Target, the co-chaperone DjlA N-terminal domain-containing protein from Cytophagales: MNTRSENSILIKLYYLTASADGRISENEKIFFKAMCEHEEISEDEVESTLPLLMSREEDEVMNECIKDLKTRSKKFQIEAVAWMATIANSDGFMAQEEWQLIYRLYNKEFSLDLSELLLIQKKHMKYCLKFKSMHAA

Starting antibody Fv, with heavy (HC) and light (LC) chains each numbered sequentially: VH: EVQLVESGGGLVQPGGSLRLSCAASGFTISNDIIHWVRQAPGKGLEWVASIMLQVGKTSYADSVKGRFTISADTSKNTAYLQMNSLRAEDTAVYYCARQYVDRYFSRFGFDYWGQGTLVTVSS VL: DIQMTQSPSSLSASVGDRVTITCRASQSIRYFLAWYQQKPGKAPKLLIYSADSLESGVPSRFSGSRSGTDFTLTISSLQPEDFATYYCQQLRSLPPTFGQGTKVEIK

Predicted starting complex, target first:
């Protein structure tokens, strides 16, 4: 179970990742809902966090998010970046801006184990695809 | 249907003041971003100010900072632009416009605009 | 501030022509770009958001594209009602600056 601070990090990462190329697809929105269900993030937490992010400079939000994420466990860091990679890949491809952001986080900022990251991303992808199929009707 | 209606334009002397209104219907202004955009006669579009009521944030173009104030009255679903210390270069048609905000904060364009209200600053 | 440079400033074309208008950003704005149509005496009308997404109710002859910091509005087959001035706008950062406009005249 995540803390409220950890939920805020995940919401910030979604915002930064999904809007990295300047647009958010319907599949990215569905995958974000799936992440929120999986991580037990309430709609109230989303509604109290996302409007504040839109009012701030994107680089400020990014730097704050990285700083906060650095205070978390390696396990949480990997889970968070895996969620970003899963959401960004919701259409079966990533925009260059999304890939660059994910590369920066896993390699440059946090030196995460790529093999472990890809394994967790695969689990998250399976969850999101199941969630999508159950909510498509 | 979404609709925005500006009012309050007119002729005013340099140094004078004027308050523009933007009455909204078909949506709640507290949920979206309201912008003021002006267009001088024969010129292009210039962004002036915005208000995002969800977080209480206002923003202004450098050309109007300290002279113009954007505000809103949610009970009337109306935004306002208070214009003080008016100058000849403030002469323009003033539009209010909506930027729709979804719960996922896609950055949409300004999807609805009012008809505009003319402000003329002349001695 | 991010400057948006449109070209051409004006053009004349015949009904049925393919028309292309270009907008260049002074720095990366990713896909945070909108296109507007403005007819004389009227407010601007949103055509394209997110660089390439067609606004609801806009005819499919309008399309947008991005290549780096260059953005293109295309009208595949110009119609008489497309006589207007077209503006791009960046939405990456404040102030959300507009291009200077491109006037399209139908011959």
């Amino acid at each position: 179970m995540n803390t409220r601070s950890e939920n805020s990090i995940l919401i910030k990462l979604y915002y930064l990742t999904a809007s990295a190329d300047g647009r958010i697809s319907e599949n990215e929105k569905i995958f974000f809902k799936a992440m929120c269900e999986h991580e037990e993030i309430s709609e109230d937490e989303v509604e109290s966090t996302l409007p504040l992010l839109m009012s701030r400079e994107e680089d400020e939000v990014m730097n704050e998010c990285i700083k906060d994420l650095k205070t978390r466990s390696k396990k949480f860091q990997i889970e968070a970046v895996a969620w970003m990679a899963t959401i960004a890949n919701s259409d079966g491809f990533m925009a260059q801006e999304e890939w660059q952001l994910i590369y920066r986080l896993y390699n440059k900022e946090f030196s995460l184990d790529l093999s472990e990251l890809l394994l967790i991303q695969k689990k998250h992808m399976k969850y999101c695809l199941k969630f999508k199929s159950m909510h498509a009707a | 249907e979404v609709q925005l209606v500006e009012s309050g334009g007119g002729l005013v002397q340099p140094g004078g003041s004027l308050r523009l209104s933007c009455a909204a219907s078909g949506f709640t202004i507290s949920n979206d971003i309201i912008h003021w955009v002006r267009q001088a006669p024969g010129k292009g579009l210039e962004w002036v100010a915005s208000i995002m009521l969800q977080v209480g944030k206002t923003s202004y173009a450098d050309s109007v900072k300290g002279r113009f104030t954007i505000s809103a009255d949610t009970s009337k679903n109306t935004a306002y632009l208070q214009m003080n210390s008016l100058r000849a270069e403030d002469t323009a048609v003033y539009y209010c416009a909506r930027q729709y905000v979804d719960r996922y904060f896609s950055r949409f364009g300004f999807d609805y605009w009012g008809q505009g209200t003319l402000v003329t600053v002349s001695s | 501030d991010i400057q948006m440079t449109q070209s051409p400033s004006s053009l004349s074309a015949s009904v049925g022509d393919r028309v292309t208008i270009t907008c260049r950003a002074s720095q990366s704005i990713r896909y945070f770009l909108a296109w507007y149509q403005q007819k004389p005496g009227k407010a601007p009308k949103l055509l394209i958001y997110s660089a390439d997404s067609l606004e609801s109710g806009v005819p499919s002859r309008f399309s947008g594209s991005r290549s780096g910091t260059d953005f293109t509005l295309t009208i595949s087959s110009l119609q008489p009602e497309d006589f207007a001035t077209y503006y791009c706008q960046q939405l990456r950062s404040l102030p959300p600056t507009f291009g200077q406009g491109t006037k399209v005249e139908i011959k």

All structures and effects below were computed, with nothing measured in the lab.

## Variant 1: HC V101T, F105L, R107E

These three CDR-H3 mutations were predicted to weaken binding. Neither the variant nor the starting design could be placed reliably on the target, so contacts offered no explanation. The starting design remained the parent.

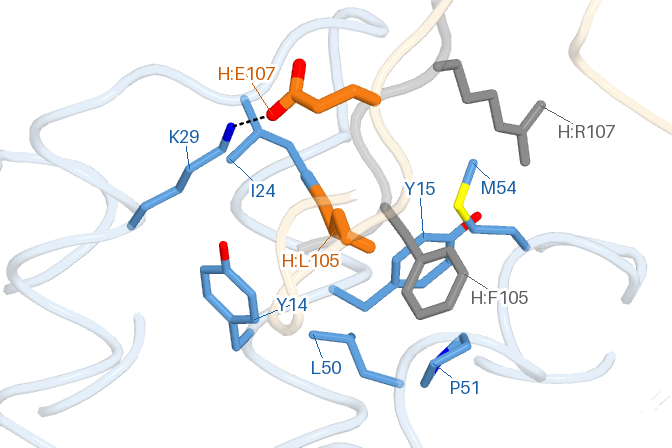
HC F105L and R107E, with old side chains in gray, new ones in orange, and target residues including Y15, I24 and M54 in blue. Each close-up shows one of several predicted models, with close polar atoms joined by dashes; the text counts only contacts that most of the models share.

## Variant 2: HC F105G

With HC F105G alone, predicted binding was far stronger, and this variant became the parent. The antibody now had a defined position, with HC G105 just grazing target Y15, I24, L50 and M54. Glycine probably helped by removing bulk that kept CDR-H3 from settling against this hydrophobic patch, or by letting the backbone turn differently.

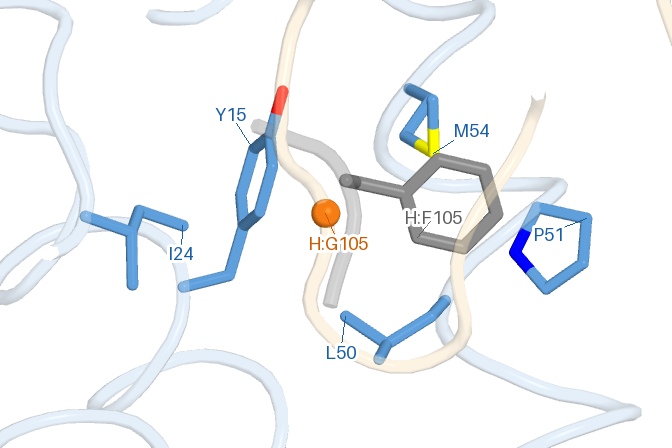
HC F105G beside target Y15, I24, L50, P51 and M54.

## Variant 3: HC M52Y, R103M, S106D

Predicted affinity decreased sharply with these mutations, which were dropped. In the parent, HC M52 lay against target P51, HC R103 formed a salt bridge with target E43, and HC S106 brushed target I24, K29 and M54. The variant had no dependable placement. Methionine could not have kept the salt bridge, but any of the three changes may have contributed.

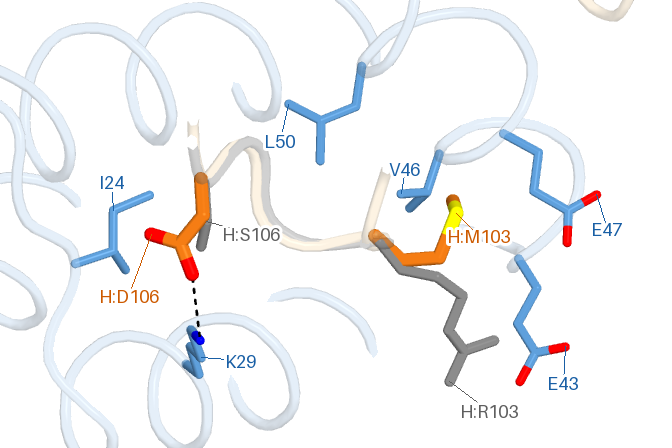
HC R103M and S106D near target I24, K29, E43 and L50.

## Variant 4: HC Y104I, S106M; LC F32Q

This combination was expected to hurt greatly and was discarded. HC Y104 had rested against target K29, F32 and K33, hydrogen bonding to K33 and, through its own backbone, to target Y14. LC F32 had covered target G22. The binding mode became uncertain, possibly because two aromatic contact surfaces were removed at once.

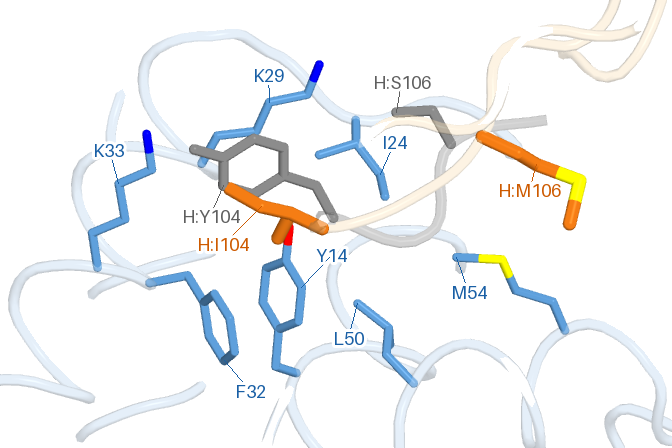
HC Y104I and S106M among target Y14, I24, K29, F32 and K33.

## Variant 5: HC K57R, R103D

Predicted binding was weaker with this pair, so the parent stayed. HC R57 still hydrogen bonded to target S55 but lacked the lysine's packing there. HC D103 lost the salt bridge to target E43 and only skimmed target F32, V46 and L50. Reversing the charge near a glutamate was a plausible cost, though it was not tested alone.

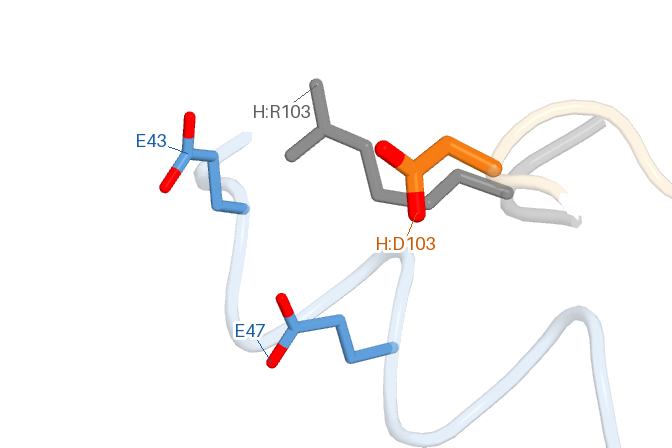
HC R103D with target E43 and E47.

## Variant 6: HC Y104R, R107G

The two mutations were predicted to weaken binding greatly, and neither was kept. They removed the HC Y104 ring from target K29, F32 and K33, along with the HC R107 side chain, which had bonded to target Y15 and E58. No reliable placement remained. An arginine at HC 104 may also have been repelled by the two target lysines.

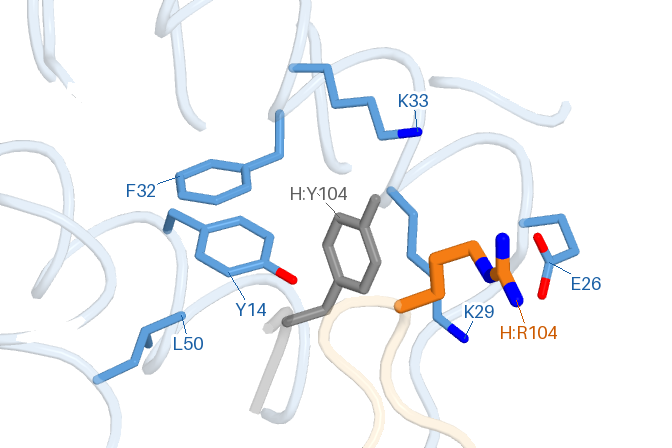
HC Y104R, laid onto the parent's pose, near target Y14, K29, F32 and K33.

## Variant 7: LC R30K, F32Y

Predicted affinity increased with these conservative CDR-L1 mutations, and both passed into the parent. LC K30 kept the arginine's hydrogen bond to the target A20 backbone, its packing against A20 and D21, and its salt bridge with E58, while also reaching target G22. LC Y32 covered G22 as phenylalanine had.

Elsewhere, HC R107 lost its salt bridge with target E58. A closer fit to the target loop may have outweighed that loss, but neither mutation could be credited separately.

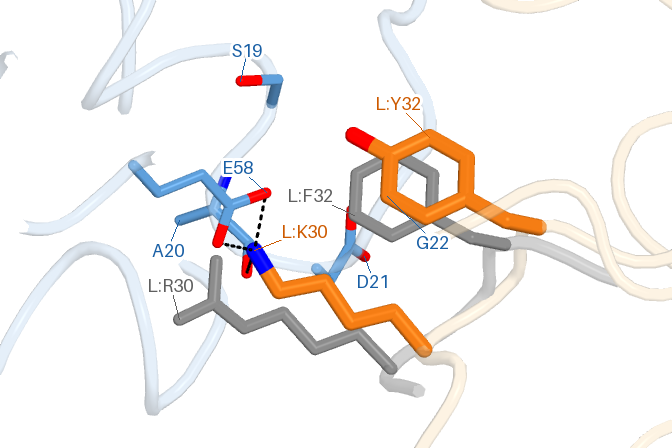
LC R30K and F32Y with target S19, A20, D21, G22 and E58.

## Variant 8: HC M52W, G105Y; LC Y31N

This set made predicted binding far weaker and was rejected. HC M52 had contacted target P51, and LC Y31 had lain along target D21, G22 and R23, but the variant could not be positioned with confidence. Tyrosine at HC 105 may have restored the obstruction suspected for phenylalanine, although the other mutations could have shared the blame.

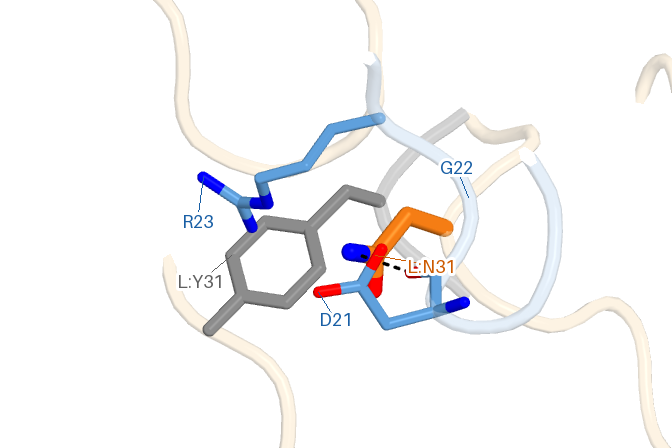
LC Y31N beside target D21, G22 and R23.

## Variant 9: HC S30R, Y104F; LC L91F

Together these mutations were predicted to strengthen binding, and all three were carried forward. HC F104 kept the backbone hydrogen bond to target Y14 and the packing against target K29, F32 and K33. The tyrosine's hydrogen bond to K33 was already absent in this parent, so its hydroxyl appeared dispensable. HC 30 and LC 91 had no consistent target contact before or after, and the contacts left the gain unexplained.

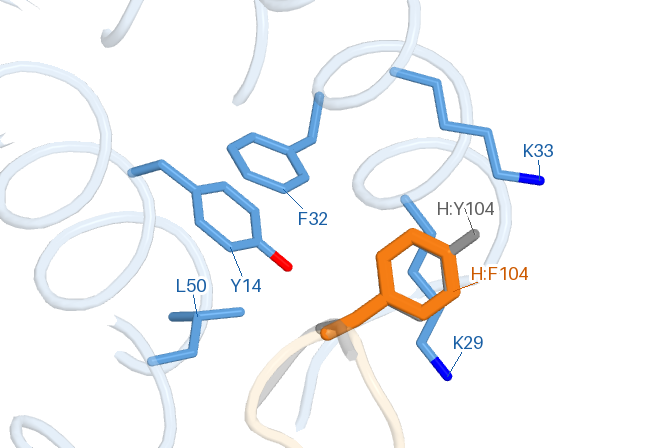
HC Y104F among target Y14, K29, F32, K33 and L50.

## Variant 10: LC Y31I

On its own, LC Y31I was expected to hurt, and the parent kept its tyrosine. Isoleucine still touched target G22 and R23 but lost both the packing and the backbone-to-backbone hydrogen bond with D21. Its beta-branched side chain may have suited that backbone pairing poorly.

Other contacts changed too, suggesting that the whole Fv shifted. HC Q54, K57 and V101 lost interactions with target P51, S55 and M54, respectively. New hydrogen bonds from HC R107 to target Y15 and from LC K30 to the target S19 backbone apparently did not compensate.

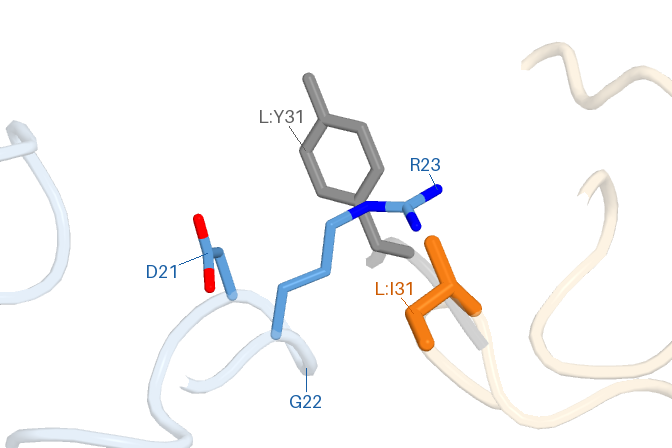
LC Y31I beside target D21, G22 and R23.

## Variant 11: HC S106R

This single mutation decreased predicted affinity sharply and was dropped. Serine had made only light contact with target I24, K29 and M54. Arginine packed against I24 and gained a salt bridge with target E26, but brought its positive charge close to K29. Repulsion, perhaps with crowding, probably outweighed the added contacts.

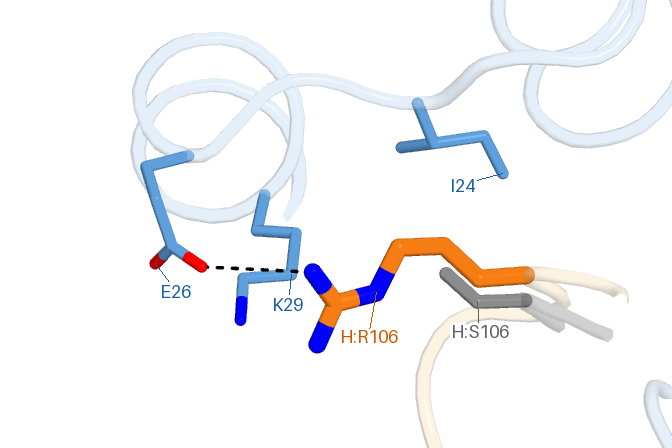
HC S106R with target I24, E26 and K29.

## Variant 12: HC V55I, F104I; LC Y32F

Predicted binding was much weaker with these three, leaving the parent unchanged. HC I55 still met target P51 and L52, and LC F32 still covered target G22. HC I104 kept its backbone bond to target Y14 and its packing against target K29 and F32, but no longer reached K33.

HC K57 gained packing against target S55, and HC S106 a hydrogen bond to target K29. Losing the ring at HC 104 was the likeliest cost, consistent with variants 4 and 6, though none isolated it.

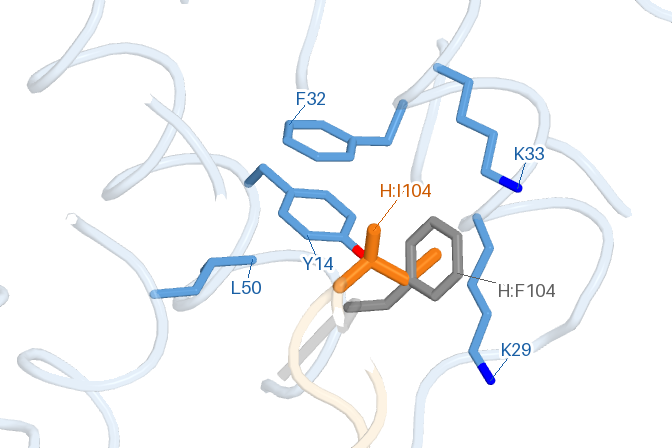
HC F104I among target Y14, K29, F32, K33 and L50.

## Variant 13: LC Y31Q, D52W

This pair was expected to hurt greatly and was not retained. LC Q31 preserved the backbone pairing with target D21 but stopped packing against R23, while LC W52 traded a salt bridge with R23 for a glancing contact. LC K30 also lost its bond to the target A20 backbone. Loosening the hold on this loop probably mattered more than new hydrogen bonds from HC R107 to target Y15 and from LC Y32 to target E58.

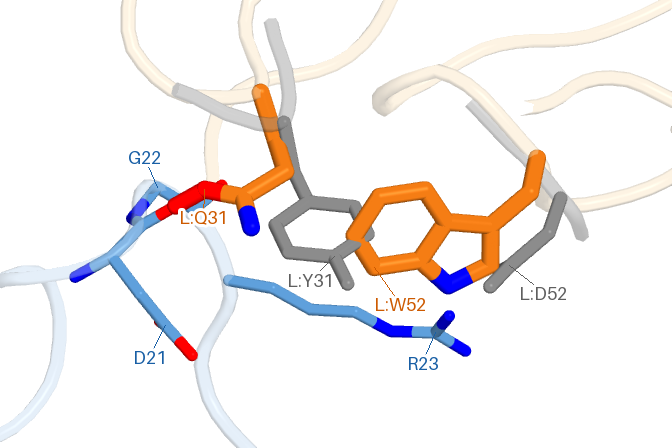
LC Y31Q and D52W with target D21, G22 and R23.

## Variant 14: HC V101F, R107Y; LC D52L

Predicted affinity decreased steeply with this combination, and the parent stood. Both new HC aromatics maintained packing against target M54, and HC Y107 added a hydrogen bond to its backbone. LC L52, however, could not form the salt bridge with target R23. That loss, shared with variant 13, was a likely cause, although extra bulk in CDR-H3 could not be excluded.

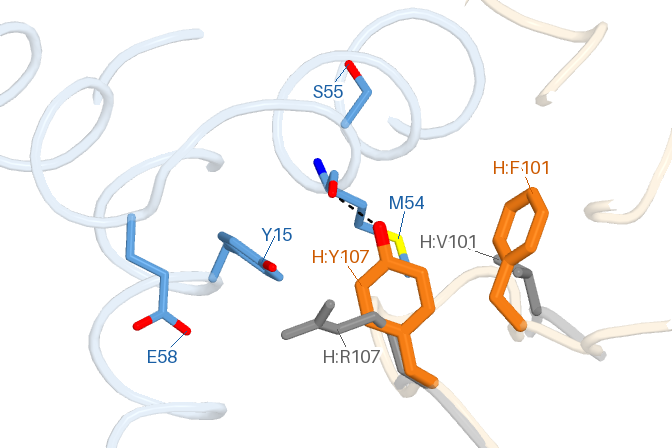
HC R107Y and V101F near target Y15, M54, S55 and E58.

## The resulting design

Variant 9 was the best overall, with a confidently modelled interface and far stronger predicted binding than the start. It carried HC S30R, Y104F and F105G, with LC R30K, F32Y and L91F.

Its sequence: VH: EVQLVESGGGLVQPGGSLRLSCAASGFTIRNDIIHWVRQAPGKGLEWVASIMLQVGKTSYADSVKGRFTISADTSKNTAYLQMNSLRAEDTAVYYCARQYVDRFGSRFGFDYWGQGTLVTVSS VL: DIQMTQSPSSLSASVGDRVTITCRASQSIKYYLAWYQQKPGKAPKLLIYSADSLESGVPSRFSGSRSGTDFTLTISSLQPEDFATYYCQQFRSLPPTFGQGTKVEIK

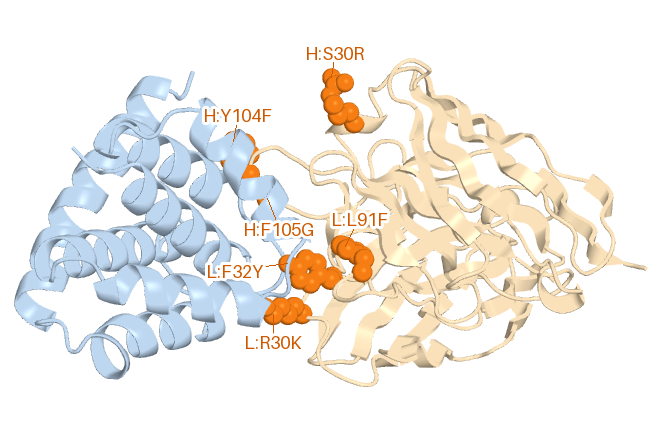
The final complex, with the target in pale blue, the binder in pale orange, and side chains that differ from the start as orange spheres.

In CDR-H3, the predictions favored glycine at HC 105, the only gain traced to a single mutation. They favored flanking it with an aromatic ring at HC 104, against target K29, F32 and K33, and a small neutral residue at HC 106. HC D102 paired with target K29, while HC V101 and R107 lay against target M54. In CDR-H2, HC M52, Q54 and V55 covered target P51, and HC K57 bonded to the target S55 backbone, though none was varied alone.

Along the target loop from A20 to R23, the predictions favored lysine at LC 30 together with tyrosine at LC 32, tyrosine at LC 31 with its backbone paired to target D21, and an acid at LC 52 facing target R23. LC K30 and R92 supplied positive partners for target E58.

Single mutations argued against arginine at HC 106 and isoleucine at LC 31, and against returning to phenylalanine at HC 105. Less directly, the combined variants suggested that predicted binding suffered from losing the HC 104 ring, replacing HC R103 or removing the LC D52 charge.